# Side-chain replacements in a minibinder against a MutT-like protein

The target was a MutT-like protein: MLLYMSQPQEATSPPLHSVSVAGVVVREDGRLLAIRRADNGTWELPGGVLELDETPETGVAREVWEETGIRVEVDELTGVYKNTTRGIVALVFRCKPSGGVERTSSESTAVSWLTPDEVSERMAEVYAIRLLDALDGAGPHVRSHDGKHLIPAG

The starting minibinder was: MEDFFYEFLPYRDGDKEDLKKLFEEMYKKLSKKYGVDKEELREKLFKDFEKNYLKNIGKLSDEEFKESIEWFAAQFKRYLRRKRRRRYQ

Modelled complex:
């Protein structure tokens, strides 16, 4: 009766991270889609937790749709951003709007199309850089931060 | 789940009170089907629908109205996912 398999050598678990996805939605006039969070009033790009049963690209499209009412075509990965304090790895994709109209959910107070300058003015640096990274054609970027400040790569 | 929300299509230009009655029936059905509290569902989701649809009632094309219902259905799916996570935290 045995066949059994060995116990995993790693009885202790590896560190746990959550994976999030987000979209930098670039409109033809160069403006970028952003939401203002209801819980803390900050501006962010649309995104959220990647669910187990979806690909990163379908997760991005779903999060953008759910948070903003905008349908998108997901283009390419433009950056990977790790929050070392919270253990979050965010996969960020450039997107193009393909339909829908702006809608706010109960978790946001505003959905707006911001210029790159407005992004730099209204968003914390560690989040604003994700939108700007999607525009420079040099990606994908890999960056880390502690929630407030970027951590140099080395 | 979309079937419940498509019951709203005949009411695109409808009376706000008639729509509220449809919401009450919808919440009852969804509460029973998914085991969630009807009053919490009503309180959290009706405001989204009001903000994004009822302000524009009668001004939407058929396609825009259908899309609003699809978005509202997506808000319910999002609510269920968030509720499940809170239960396990």
């Amino acid at each position: 009766m045995l066949l059994y398999m060995s116990q995993p050598q790693e009885a202790t678990s590896p560190p746990l991270h959550s994976v999030s996805v987000a979209g930098v939605v670039v409109r033809e006039d160069g403006r970028l889609l952003a939401i203002r969070r209801a819980d803390n009033g900050t501006w962010e790009l649309p995104g959220g937790v990647l669910e187990l049963d979806e690909t990163p690209e379908t997760g991005v499209a779903r999060e953008v749709w759910e948070e903003t009412g905008i349908r998108v075509e997901v283009d390419e990965l433009t950056g990977v951003y790790k929050n070392t304090t919270r253990g979050i790895v965010a996969l960020v994709f450039r997107c193009k709007p393909s339909g829908g109209v702006e809608r706010t959910s109960s978790e946001s107070t505003a959905v707006s199309w911001l210029t790159p300058d407005e992004v730099s003015e209204r968003m914390a640096e560690v989040y604003a850089i994700r939108l700007l990274d999607a525009l420079d054609g040099a990606g994908p970027h890999v960056r880390s931060h502690d929630g407030k400040h970027l951590i140099p790569a080395g | 789940m979309e079937d419940f929300f498509y019951e709203f299509l005949p009411y695109r230009d409808g009376d706000k009170e008639d729509l509220k009655k449809l919401f009450e029936e919808m919440y009852k059905k969804l509460s029973k089907k998914y085991g969630v509290d009807k009053e919490e569902l009503r309180e959290k989701l009706f405001k989204d629908f009001e903000k994004n649809y009822l302000k524009n009632i009668g001004k939407l094309s058929d396609e825009e109205f259908k899309e609003s219902i699809e978005w509202f259905a997506a808000q319910f799916k999002r609510y269920l996912r968030r509720k499940r996570r809170r239960r396990y935290q």

Every structure and binding effect here is a model's plausible estimate, and none was measured.

## Round 1: Q75->L and R82->V

In binder helix 4, Q75 hydrogen-bonded to the backbone of target E66, and R82 formed a salt bridge with target E107. Replacing both made predicted binding much weaker than in the starting design, which remained the parent. The model could not place the variant confidently. Neither leucine nor valine can make those polar interactions, which may explain the loss.

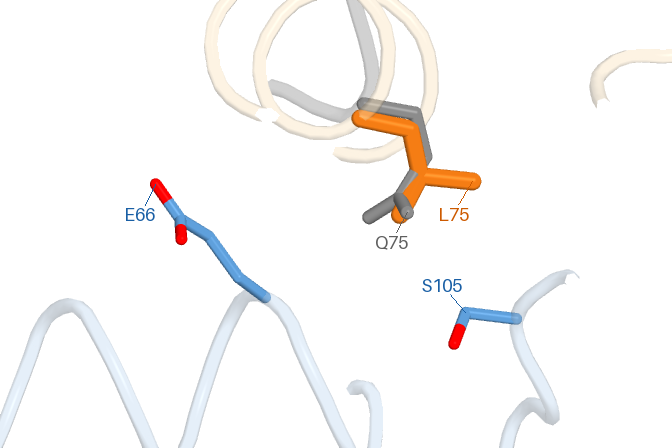
Q75->L with target E66 and S105, showing the old side chain in gray, the new one in orange and target residues in blue. In every panel, a dashed line is a polar contact in that particular model; the text follows the consensus of the predictions, so the two can differ.

## Round 2: K51->R and A74->S

Binder K51, in helix 3, hydrogen-bonded to target T104, while A74 in helix 4 grazed target W65 and E66. The predicted effect was positive, and this became the parent. Both new side chains touched the target only lightly, and binder R78 lost its salt bridges to target E63 and E66, along with its proximity to like-charged R62. These contacts offered no clear explanation.

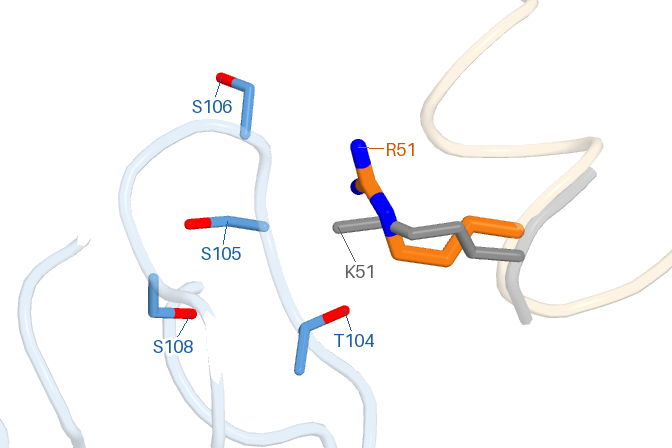
K51->R with target T104, S105, S106 and S108.

## Round 3: R42->L and E67->D

Binder R42, in helix 3, had no consistent target contact. Binder E67, in helix 4, lay against target W65 and paired with R103. The variant ranked higher, so both replacements were kept.

L42 made no lasting contact either. D67 stayed against W65 but paired with target R71 instead. Binder R51 and W71 gained hydrogen bonds to the backbone of target T104 and E66, respectively. The shorter acid may have let the helices settle better, though it was not tested alone.

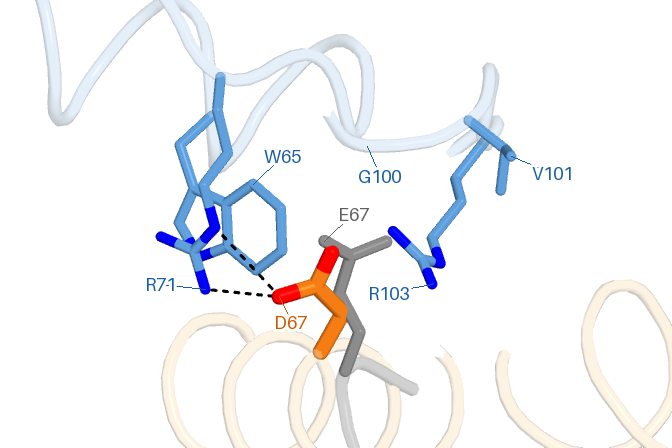
E67->D with target W65, R71, G100, V101 and R103.

## Round 4: E50->L and Q75->L

Binder E50, in helix 3, lacked a steady contact, and Q75 bonded to the backbone of target E66. The result was a predicted loss. L50 stayed out of the interface, while L75 rested on target S105. Binder S74 and Y79 picked up hydrogen bonds, but R51 lost its bonds to target T104. Packing at position 75 probably substituted poorly for the glutamine's backbone bond.

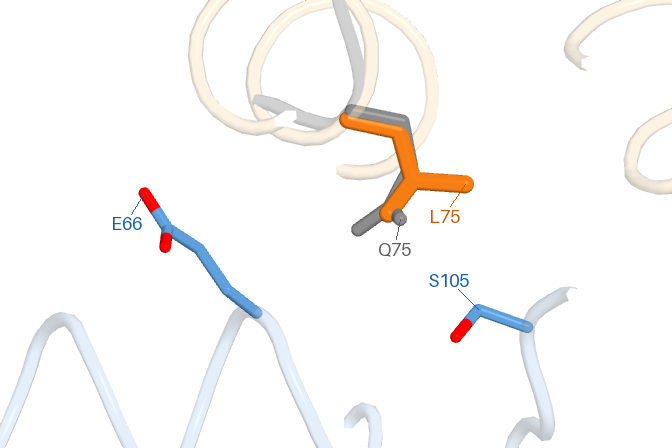
Q75->L with target E66 and S105.

## Round 5: R78->P and R85->V

Binder R78, in helix 4, formed salt bridges with target E63, E66, E67 and E107. R85, in the following loop, lay on target V49 and paired with E51. This pair ranked far below the parent. P78 only brushed E66, and V85 lost steady contact. Removing positive charge opposite an acidic surface was a likely cause, and proline may also have distorted the helix.

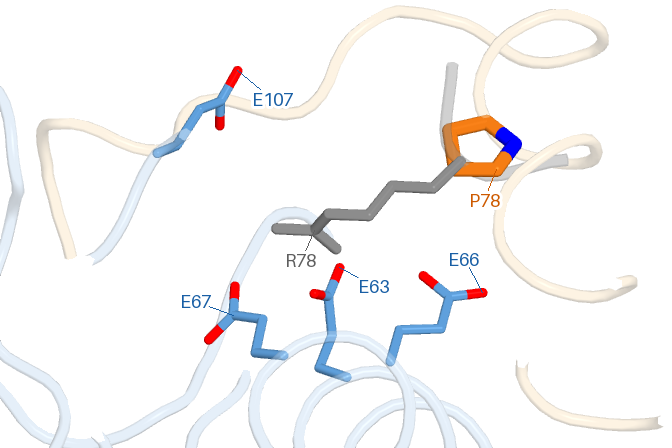
R78->P with target E63, E66, E67 and E107.

## Round 6: S68->G and Y88->L

Binder S68, in helix 4, just reached target R103, and Y88 in the tail had no regular contact. Predicted binding was stronger, making this the new parent.

G68 still only grazed R103, but L88 packed against S20 and I88 in the target's strands. Binder K55 also bonded to the backbone of target E102, and binder L60 and E64 settled onto target V101. Leucine may have fitted the strand surface better than the bulkier tyrosine, or glycine may have allowed a closer approach.

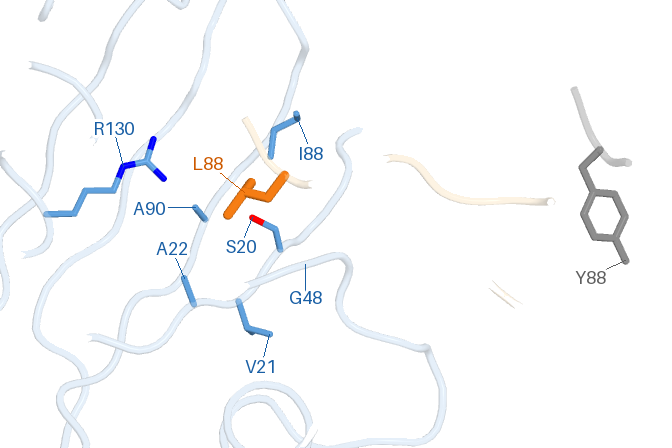
Y88->L with target residues including S20 and I88, the old binder superimposed on the new pose.

## Round 7: F8->L and Y53->V

Neither binder F8 in helix 1 nor Y53 in helix 3 touched the target consistently. The predicted effect was negative. The new residues stayed out of contact too, yet the binder shifted, D48 lost its bond to target S106, and R51 loosened from target T104. One or both aromatics may have supported the binder's own fold.

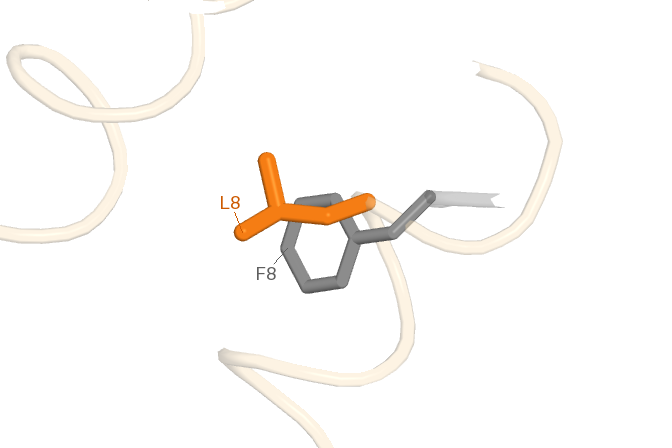
F8->L, with no target residue near enough to draw.

## Round 8: E64->A and R78->A

In helix 4, binder E64 packed against target V101, and R78 paired with target E63, E66 and E67. A large predicted loss followed. A64 only grazed target R103, and A78 touched E66 without any salt bridge. Binder K55 and L60 also let go of target E102 and V101. Alanine probably lacked the reach needed at 64, the charge needed at 78, or both.

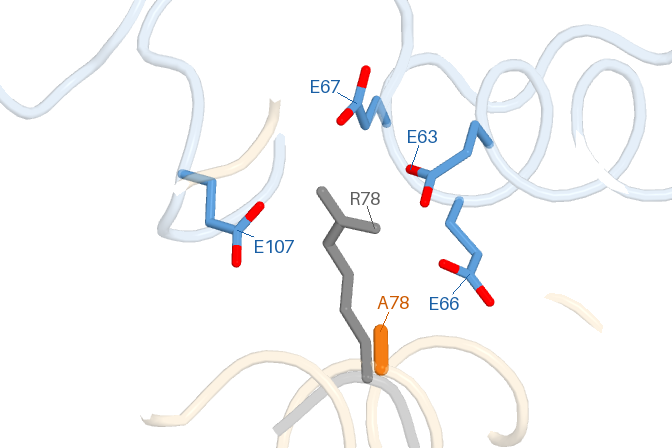
R78->A with target E63, E66, E67 and E107.

## Round 9: Y53->V and Q75->L

Binder Y53 sat outside the interface, while Q75 held the backbone of target E66. Together, the replacements ranked much lower than the parent. V53 made no steady contact, and L75 again lay on target S105. The pose moved, and binder R51 lost contacts with target T104 and S105. A missing backbone bond may have compounded poorer support for helix 3.

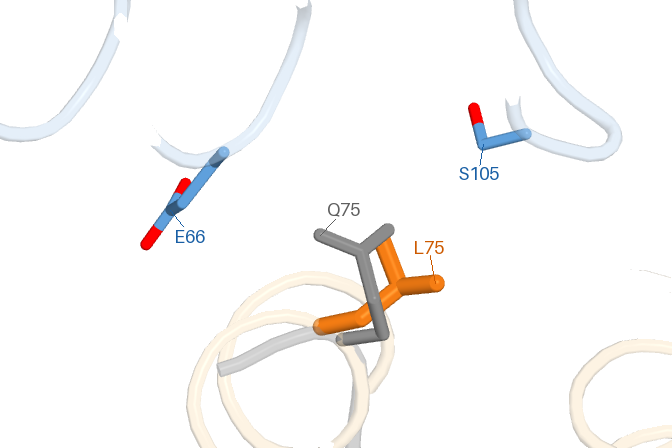
Q75->L with target E66 and S105.

## Round 10: K44->A and D48->P

In helix 3, binder K44 hydrogen-bonded to target S106, while D48 bonded to its backbone and lay against S105. Predicted binding weakened. A44 hardly reached S106, and P48 packed against both serines without hydrogen-bonding. The pose also shifted. This serine-rich loop seemed to need polar partners, although proline could have disturbed the helix as well.

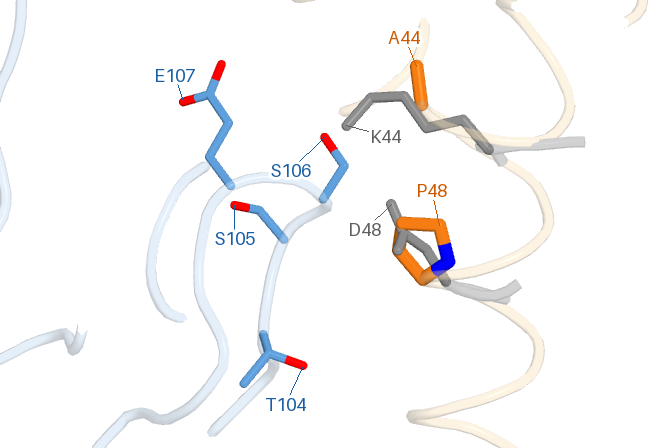
D48->P and K44->A with target T104, S105, S106 and E107.

## Round 11: E64->L and R78->K

Binder E64 rested on target V101, and R78 bridged the acidic group of target E63, E66 and E67. The variant ranked lower. L64 packed on target G100 instead, and binder L60 came off V101. K78 touched E66 but formed no salt bridges despite its charge. Arginine's broad guanidinium group likely engages clustered carboxylates better than lysine's amine, though L64 may have shared the blame.

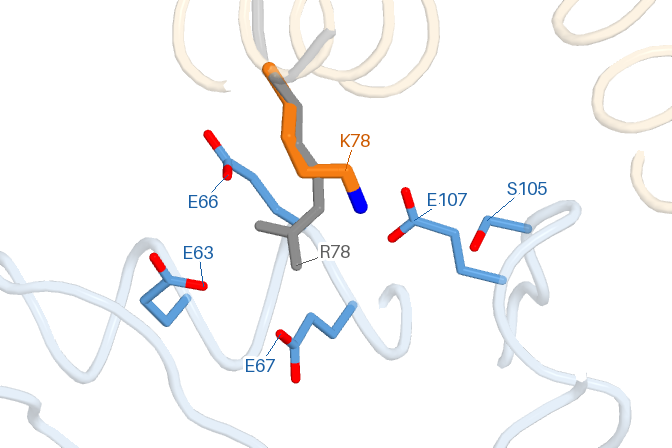
R78->K with target E63, E66, E67, S105 and E107.

## Round 12: K77->E and R82->K

In helix 4, binder K77 had no stable contact, and R82 paired with target E107. The pair brought a predicted loss. K82 kept the salt bridge and E77 stayed out of contact, so the local contacts did not explain it. Farther away, binder K55 and L60 released target E102 and V101. Reversing a charge near the target's acidic face may have contributed.

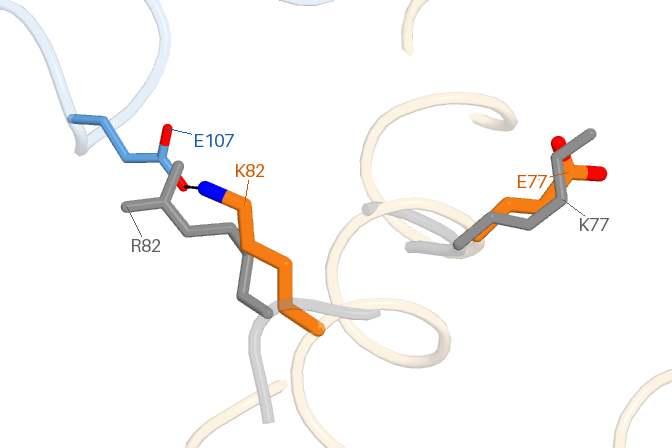
R82->K and K77->E with target E107.

## Round 13: E64->P and R87->H

Binder E64 lay against target V101, while R87 in the tail paired with target E67 and sat near like-charged R37. The predicted effect was strongly negative. Neither new residue held a contact, and binder R51 and K55 lost interactions with the target's E102–S105 stretch. Proline may have disrupted the start of helix 4, and mostly neutral histidine is a poor salt-bridge partner.

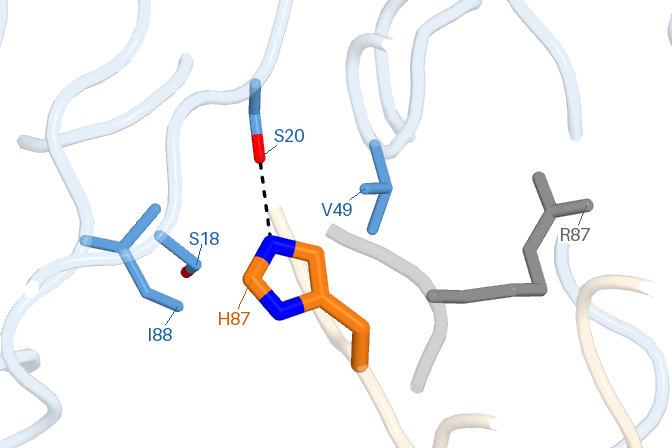
R87->H with target S18, S20, V49 and I88, the old binder superimposed on the new pose.

## Round 14: K44->A and K55->P

From helix 3, binder K44 bonded to target S106, and K55 to the backbone of target E102. Predicted binding was far weaker. Both positions lost contact, and binder R51 gave up its packing on target T104 and S105 and its bond to the T104 backbone. The helix had probably lost anchors at both ends of this loop segment, perhaps with added strain from proline.

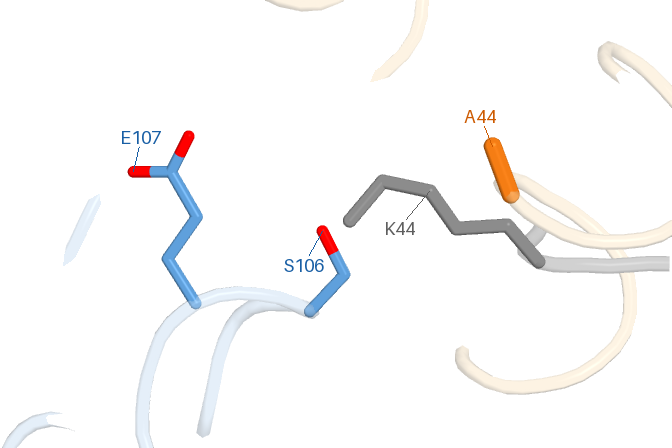
K44->A with target S106 and E107.

## Round 15: R51->L and N56->W

Binder R51 hydrogen-bonded to the backbone and side chain of target T104 and packed against T104 and S105. Nearby, binder N56 skimmed target V101 and R103. The predicted loss was large. Neither new residue kept steady contact, the pose shifted, and binder D48 and N52 lost contacts with the same loop. Leucine could not supply arginine's hydrogen bonds, and tryptophan may have been too bulky.

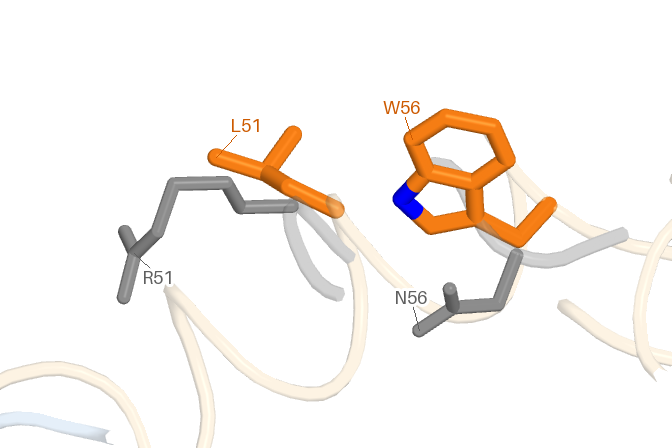
R51->L and N56->W, the old binder superimposed on the new pose, with no target residue near enough to draw.

## The resulting design

The best design came from round 6 and carried R42->L, K51->R, E67->D, S68->G, A74->S and Y88->L. It ranked far above the start, with a confidently predicted interface.

Its sequence was: MEDFFYEFLPYRDGDKEDLKKLFEEMYKKLSKKYGVDKEELLEKLFKDFERNYLKNIGKLSDEEFKDGIEWFASQFKRYLRRKRRRRLQ

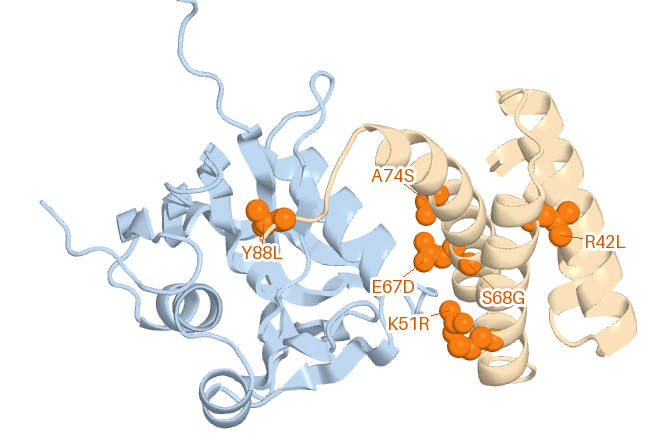
The final complex, with the target in pale blue, the binder in pale orange and side chains differing from the start as orange spheres.

## What the predictions favored

Because replacements came in pairs, preferences at single positions remain inferences.

Along the target's E102–S106 loop, the predictions favored hydrogen-bonding side chains on binder helix 3: K44, D48, R51, N52 and K55. Beside them, binder L60 and E64 covered target V101.

Around target W65, the favored arrangement had binder D67, E70, W71 and S74 packing against the ring. The acids paired with target R71, while binder W71 and Q75 bonded to exposed target backbone.

The target's acidic patch of E51, E63, E66, E67 and E107 suited arginines at binder positions 78, 81, 82, 85 and 87. Even lysine failed to reproduce the salt bridges at 78. Binder L88 added a compact hydrophobic contact with target S20 and I88.

The predictions argued against prolines in the contacting helices, nonpolar replacements for polar anchors such as R51 and Q75, and shrinking the aromatics F8 and Y53, even though they lay outside the interface.